# Nanobody swaps against a Trichoderma hydrophobin

Target, a hydrophobin from Trichoderma: MKMNMKVLILTGILTARAVAYDPCPTENQGVALCCRLVSGEVGVDCGFVVGEIANITLFEEACQEDNAVPRCCQDLVLGFGINCTDPVGLDN

Starting nanobody (VHH): QVQLQESGGGLVQPGGSLRLSCAASGSFFGGSLTGWYRQAPGKQREQVATILSDGDTFYADSVKGRFTISRDNAKNTVYLQMNSLKPEDTAVYYCNAIVRYEGGRIDESWGQGTQVTVSS

The two are predicted to dock like this:
């Protein structure tokens, strides 16, 4: 009996899949921000990212326009990034 | 919810000094940041000075070297020492706190404001 569905790879064959960049995967730290200063888990003089962040390089470039660095925060309050961490792919 | 009460505003001559106090109800300084903002007539509210939970401080350029923010955790109080006051420092000064609780909730609280007037 033939399966009536389009056959997807079902038995051990590796497929290449495009993986969308998720800069801020950590729960409760999902807000992508550009911050001009960083003090521990607080970002200072932060704003929302302007432009595409399809990879870490674009994220850094978007923030560099404002002399800022990329951060992943829980929230933005009065220009402060609260409970922030590094985005995925950030090298030293 | 944290309640904030400012004091110490008033009328002072140019070149004078004032110290503002912001007393907080409740225990919250370990996970919060506190700051002073001001609003002059016809202008938007602006950041003046902020002190972070780790003690780091940040100032607006217009007040650097003249104003000092400090905190006394035992008294749940944040201070703004204002020296070398200028007429352009005239504004209502507001205390603000941003508090992150154990459950991750973030609250923001404002005081009622205290008037500072610098005039000859």
């Amino acid at each position: 009996m033939k399966m009536n569905m389009k056959v997807l790879i079902l038995t051990g064959i590796l497929t290449a899949r495009a993986v969308a960049y998720d800069p801020c995967p950590t729960e409760n730290q999902g807000v992508a921000l550009c911050c001009r200063l960083v003090s521990g888990e607080v970002g200072v003089d932060c704003g929302f990212v302007v432009g595409e962040i399809a990879n870490i390089t674009l994220f850094e470039e978007a923030c560099q326009e404002d002399n800022a660095v990329p951060r992943c925060c829980q929230d933005l309050v009065l220009g402060f990034g609260i409970n922030c961490t590094d985005p995925v792919g950030l090298d030293n | 919810q944290v309640q904030l009460q400012e004091s110490g505003g008033g009328l002072v001559q140019p070149g004078g000094s004032l110290r503002l106090s912001c007393a907080a109800s409740g225990s919250f300084f370990g996970g919060s940041l506190t700051g002073w903002y001001r609003q002059a007539p016809g202008k938007q509210r602006e950041q003046v000075a902020t002190i972070l939970s780790d003690g780091d401080t940040f100032y607006a350029d217009s007040v650097k070297g003249r104003f000092t923010i400090s905190r006394d955790n035992a008294k749940n109080t944040v201070y703004l020492q204002m020296n070398s006051l200028k007429p352009e420092d005239t504004a209502v000064y507001y205390c603000n706190a941003i508090v992150r609780y154990e459950g991750g909730r973030i609250d923001e609280s404002w005081g009622q404001g205290t008037q500072v007037t610098v005039s000859s």

Residues are numbered sequentially along each chain, not by an antibody scheme. The structures and binding effects described here, however plausible, are computed rather than measured.

The site lies mostly on the target's strands, where nonpolar L37, V42, V44, V77, F80 and I82 sit alongside polar S39, Q74 and D75. Target loops contribute N28, E41 and L78.

In the starting model, the binder's CDR2 covers the target from L37 to V44 and also reaches F80. CDR1 meets target V42 and F80, CDR3 lies along the stretch from Q74 to N83, and binder framework residues Y37 and W110 rest against target L78. Each mutant is built on, and compared with, the best design so far, called the parent sequence.

## R100→Y

Binder R100, in CDR3, hydrogen-bonds to target Q74 and lies against N83. With tyrosine in its place, predicted binding is improved, and the swap enters the parent sequence.

Y100 hydrogen-bonds to target E41 and presses against E41, V42 and I82. Target I82 also gains contact with binder L33 while losing it with binder I98. Tyrosine probably suits this mixed patch because it offers a ring to the nonpolar side chains and a hydroxyl to the carboxylate.

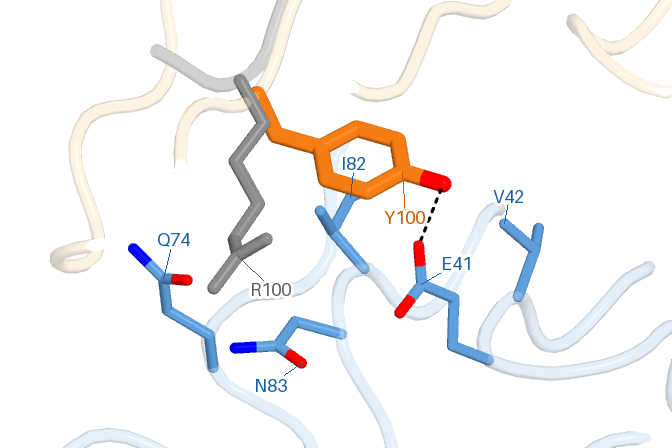
R100→Y, with the old side chain in gray, the new one in orange, and target E41, V42, Q74, I82 and N83 in blue. The close-ups each come from a single predicted structure, whose polar contacts are dashed; only those that persist from model to model count as bonds in the text.

## N96→T

At the base of CDR3, binder N96 only grazes target L78. Computed binding goes down with threonine, so N96 stays.

T96 is just as marginal a partner for L78. Binder Y37 gains a hydrogen bond to the L78 backbone, while binder L33 loses target I82. The effect may be indirect, since little changes in the swapped residue's own contact.

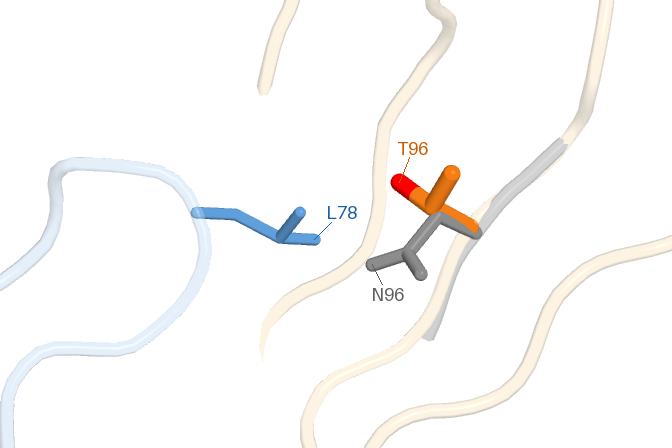
N96→T beside target L78.

## E108→V

Binder E108, in CDR3, rests against target L78. The swap to valine is predicted to be helpful, and the parent sequence now carries both Y100 and V108.

V108 makes only glancing contact with target V77 and L78, so tighter packing does not explain the gain. The benefit may come from removing a charge beside nonpolar side chains, where a carboxylate gives up water and gets no polar partner in return.

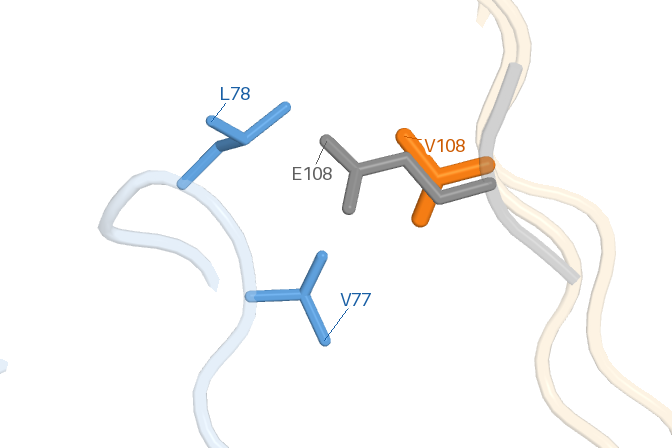
E108→V with target V77 and L78.

## Y100→P

Proline replaces binder Y100, which hydrogen-bonds to target E41 and covers V42 and I82. Predicted affinity decreases sharply, and tyrosine is kept.

P100 hardly reaches target I82, and the nanobody shifts on the target. Proline lacks both the aromatic ring and the hydroxyl, and its constrained backbone may also distort CDR3.

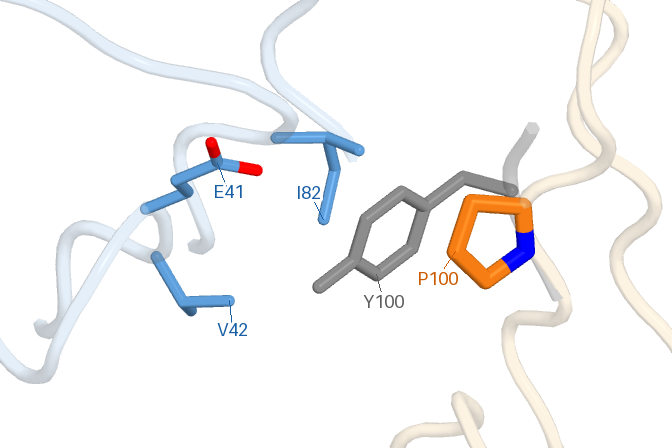
Y100→P with target E41, V42 and I82.

## I98→V

In CDR3, binder I98 sits against target V77 and L78. When it is shortened to valine, predicted binding is greatly reduced, so the parent sequence stands.

V98 keeps V77 but loses L78, and binder Y100 loses both its hydrogen bond and its packing with target E41. A single carbon seems to matter both for reaching L78 and for holding the neighboring part of the loop in place.

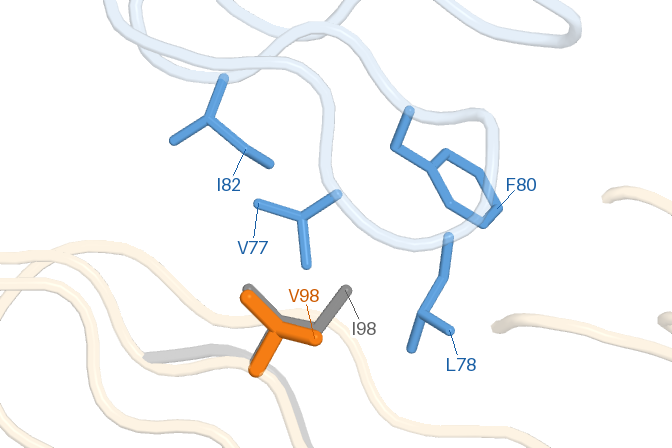
I98→V among target V77, L78, F80 and I82.

## G103→F

Binder G103, in CDR3, brushes target N28. Phenylalanine here leaves predicted binding essentially unchanged, and the swap is not carried forward.

F103 still only brushes N28, and binder F58 loses a contact that it makes with target S39 in the parent sequence. The large ring apparently finds no surface to settle on.

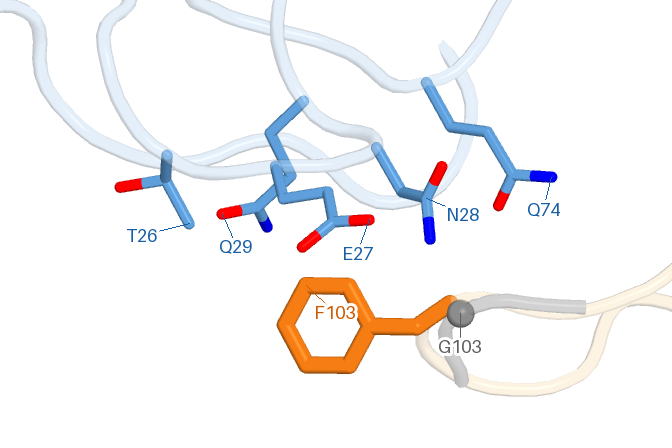
G103→F near target T26, E27, N28, Q29 and Q74.

## G103→Q

This mutant puts glutamine in place of binder G103 and its faint contact with target N28. Computed binding stays about level, and glycine remains.

Q103 forms no lasting contact with the target. Its amide could donate or accept hydrogen bonds, but it probably faces solvent.

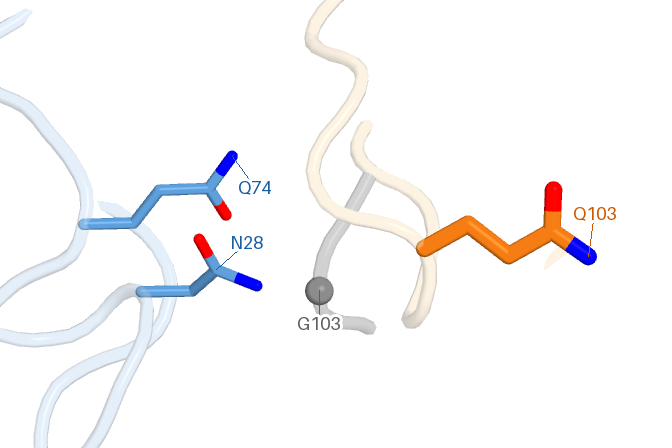
G103→Q near target N28 and Q74.

## D56→N

Binder D56, in CDR2, hydrogen-bonds to target S39. The swap to asparagine is predicted to be harmless but brings no clear gain, so D56 stays.

N56 keeps the hydrogen bond, although binder Y100 loses contact with target V42. A serine hydroxyl can pair with either an amide or a carboxylate, which suggests that the negative charge is dispensable.

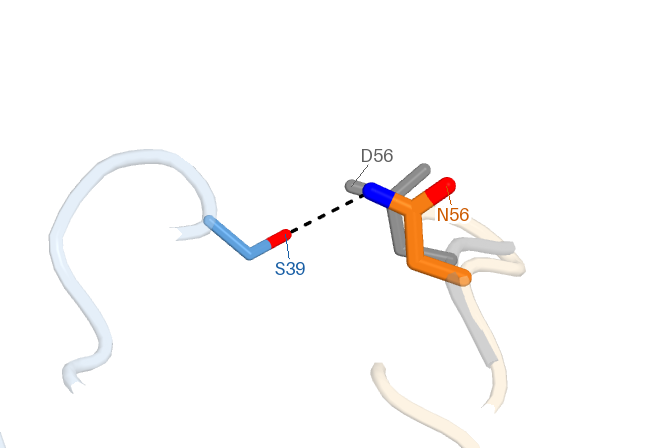
D56→N beside target S39.

## I98→L

Binder I98, which contacts target V77 and L78, becomes its isomer leucine. Computed binding goes down steeply, and the mutant is dropped.

L98 touches target V77 and I82 but not L78, and binder Y100 no longer lies against target E41 or V42. Valine and leucine thus both give up L78 and disturb Y100. The position appears to need isoleucine's particular length and branching, beyond simple hydrophobicity.

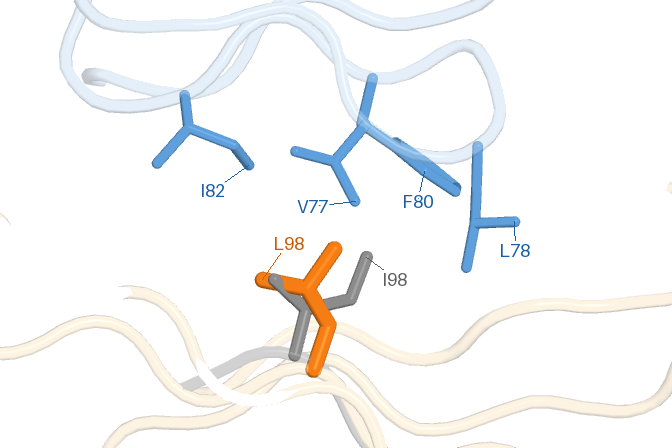
I98→L among target V77, L78, F80 and I82.

## N96→M

Methionine takes the place of binder N96, which is only just in contact with target L78. Predicted binding is reduced, and the parent sequence keeps asparagine.

M96 packs against L78, but packing is lost between binder L33 and target V42, binder F58 and target S39, and binder Y100 and target E41. As with threonine, contacts suffer elsewhere, so N96 may help to set how the loops meet the target.

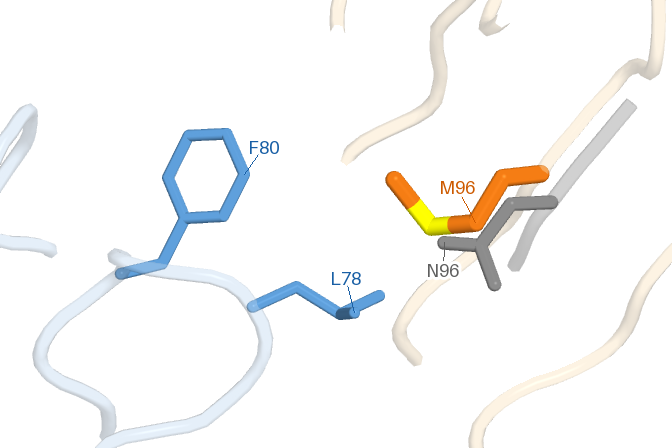
N96→M with target L78 and F80.

## F58→A

The ring of binder F58, in CDR2, spans target L37, S39 and V44. Trimming it to alanine is predicted to be very harmful, and F58 is retained.

A58 manages only a light touch on target V44. The likely cost is the loss of buried nonpolar surface, as a methyl group cannot cover the patch formed by L37 and V44.

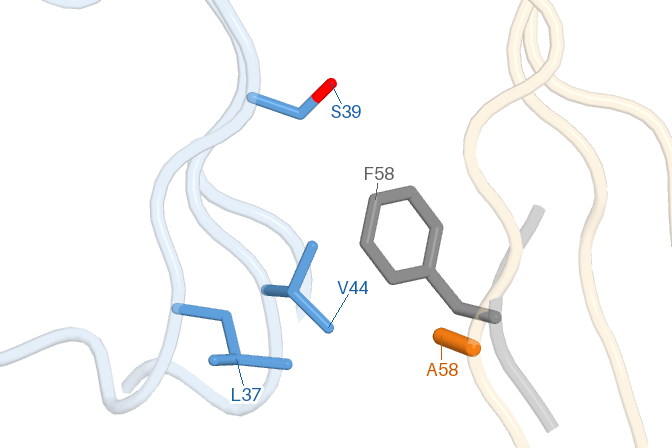
F58→A with target L37, S39 and V44.

## G103→H

Binder G103, at the fringe of target N28, becomes histidine. Predicted affinity hardly moves, and the parent sequence stays as it is.

H103 skims N28, and binder F58 loses its contact with target S39. Phenylalanine, glutamine and histidine all give much the same result, which suggests that this position lies outside the working interface.

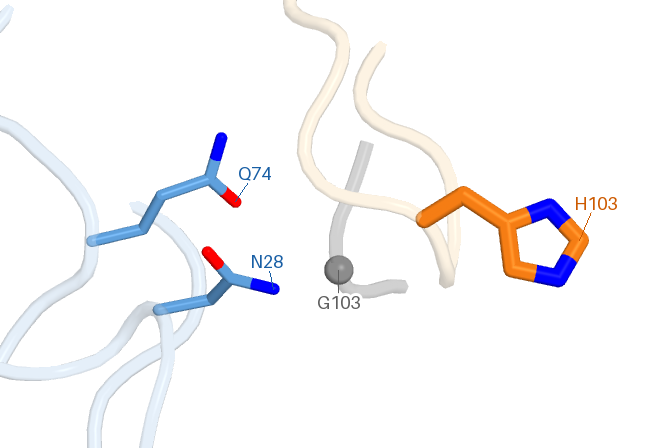
G103→H near target N28 and Q74.

## Y100→R

Binder Y100, the partner of target E41, V42 and I82, reverts to arginine, this time alongside binder V108. Predicted binding is strongly reduced, so Y100 stays.

The mutant cannot be placed reliably on the target, and there are no new contacts to interpret. The direction agrees with the earlier R100→Y swap. A positive charge is apparently no substitute for tyrosine, even near the acidic E41.

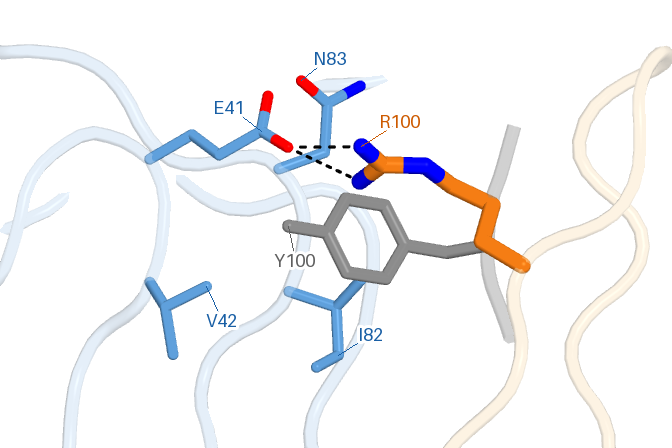
Y100→R with target E41, V42, I82 and N83.

## D54→E

Binder D54, in CDR2, hydrogen-bonds to target S39 in the starting model but scarcely meets it in the parent sequence. With glutamate, predicted binding is about unchanged, and the swap is not adopted.

The longer E54 forms a hydrogen bond to S39, while binder F58 loses contact with that serine. The two changes may offset each other, or a bond that competes with water may simply be worth little.

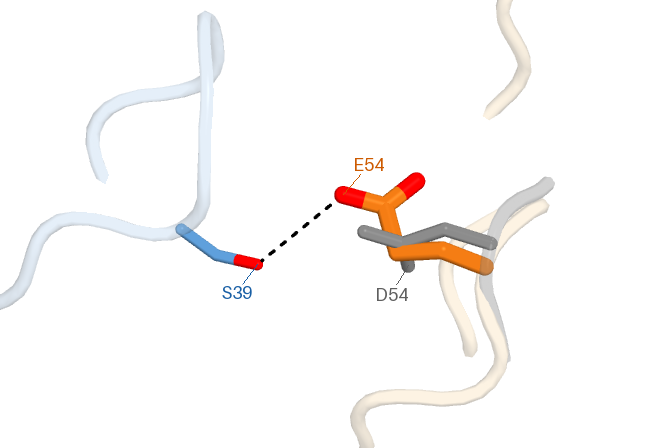
D54→E beside target S39.

## Y100→F

Binder Y100 hydrogen-bonds to target E41 and lies on E41, V42 and I82, and phenylalanine removes only its hydroxyl. Predicted affinity decreases, leaving tyrosine in the parent sequence.

F100 holds on to target I82 alone. The hydroxyl probably anchors the ring where it can also cover E41 and V42. The loss is smaller than with proline or arginine, which suggests that the ring has some value by itself.

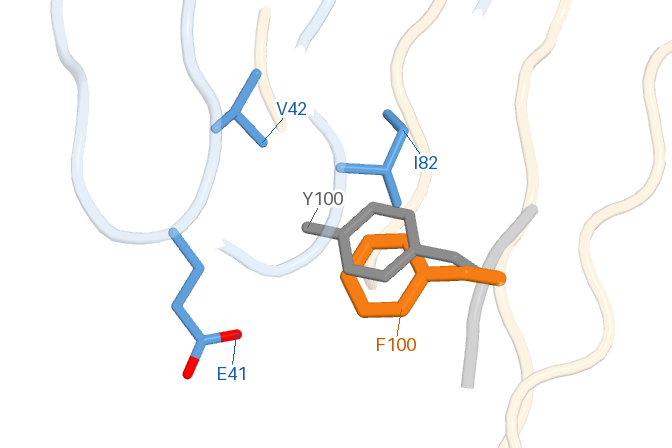
Y100→F with target E41, V42 and I82.

## L33→F

Binder L33, in CDR1, nestles among target V42, F80 and I82. Computed binding goes far down with phenylalanine, and leucine is kept.

F33 touches the same target residues, but binder Y100 loses target E41 and V42 and hydrogen-bonds to target N83 instead. The bulkier side chain seems to crowd the tyrosine out of its place on their shared patch.

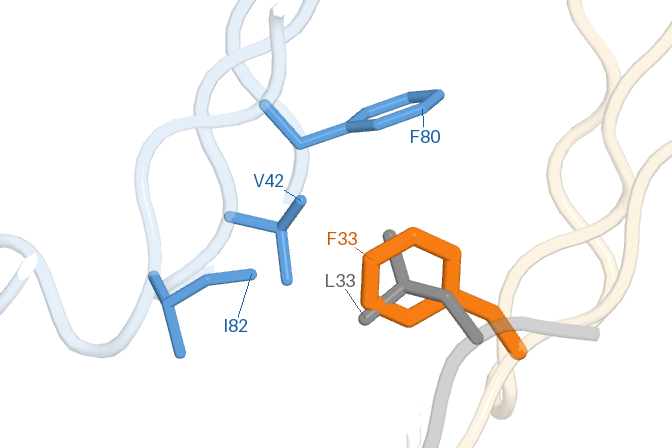
L33→F among target V42, F80 and I82.

## D56→R

Arginine replaces binder D56, a hydrogen-bond partner of target S39. The swap is predicted to be harmful and is not kept.

R56 leans on S39 without hydrogen-bonding to it. Since asparagine keeps the bond and is tolerated, the lost bond is a likely cause, though arginine's bulk or positive charge may contribute.

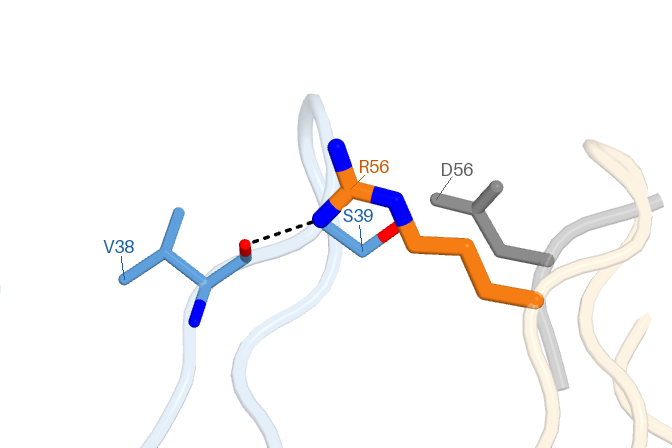
D56→R with target V38 and S39.

## The design with R100→Y and E108→V

The best design overall carries R100→Y and E108→V. Its predicted binding is greatly improved over the starting nanobody, and its interface is modelled with moderate confidence.

Final sequence: QVQLQESGGGLVQPGGSLRLSCAASGSFFGGSLTGWYRQAPGKQREQVATILSDGDTFYADSVKGRFTISRDNAKNTVYLQMNSLKPEDTAVYYCNAIVYYEGGRIDVSWGQGTQVTVSS

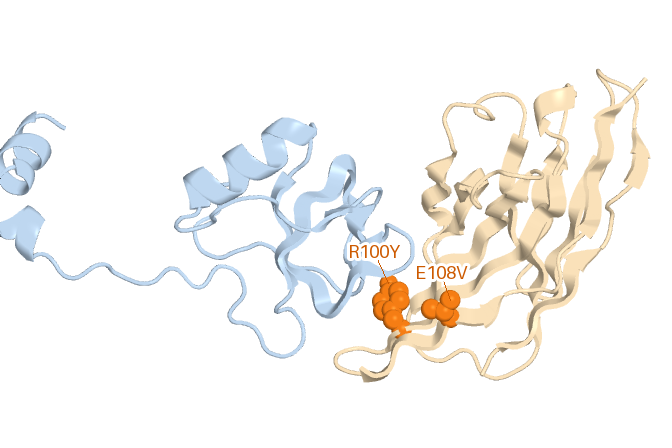
The whole final complex, with the target in pale blue, the binder in pale orange, and the side chains from R100→Y and E108→V as orange spheres.

## What this target wants from a binder

The predictions favor closely fitted nonpolar side chains over the target's hydrophobic face. That means leucine at binder position 33 against target V42, F80 and I82, isoleucine at 98 against V77 and L78, and a large ring such as phenylalanine at 58 over L37 and V44. At binder position 100 they favor tyrosine, whose ring covers target V42 and I82 while its hydroxyl reaches E41. Binder Y37, T50, L52, G104, I106 and W110 also contact the target, but no swap tests them.

Around this core, the predictions favor a short hydrogen-bonding residue, aspartate or asparagine, at binder position 56 for target S39. Near target L78, they prefer valine to glutamate at binder position 108, and asparagine to threonine or methionine at 96. Binder positions 54 and 103 tolerate the swaps tried without gaining from them.

The changes to avoid are extra bulk at binder position 33, a different length or branching at 98, loss of the ring at 58, loss of the ring or hydroxyl at 100, and arginine at 56. Several swaps that lower predicted binding also loosen binder Y100 from target E41, so any new contact should be weighed against what it disturbs elsewhere.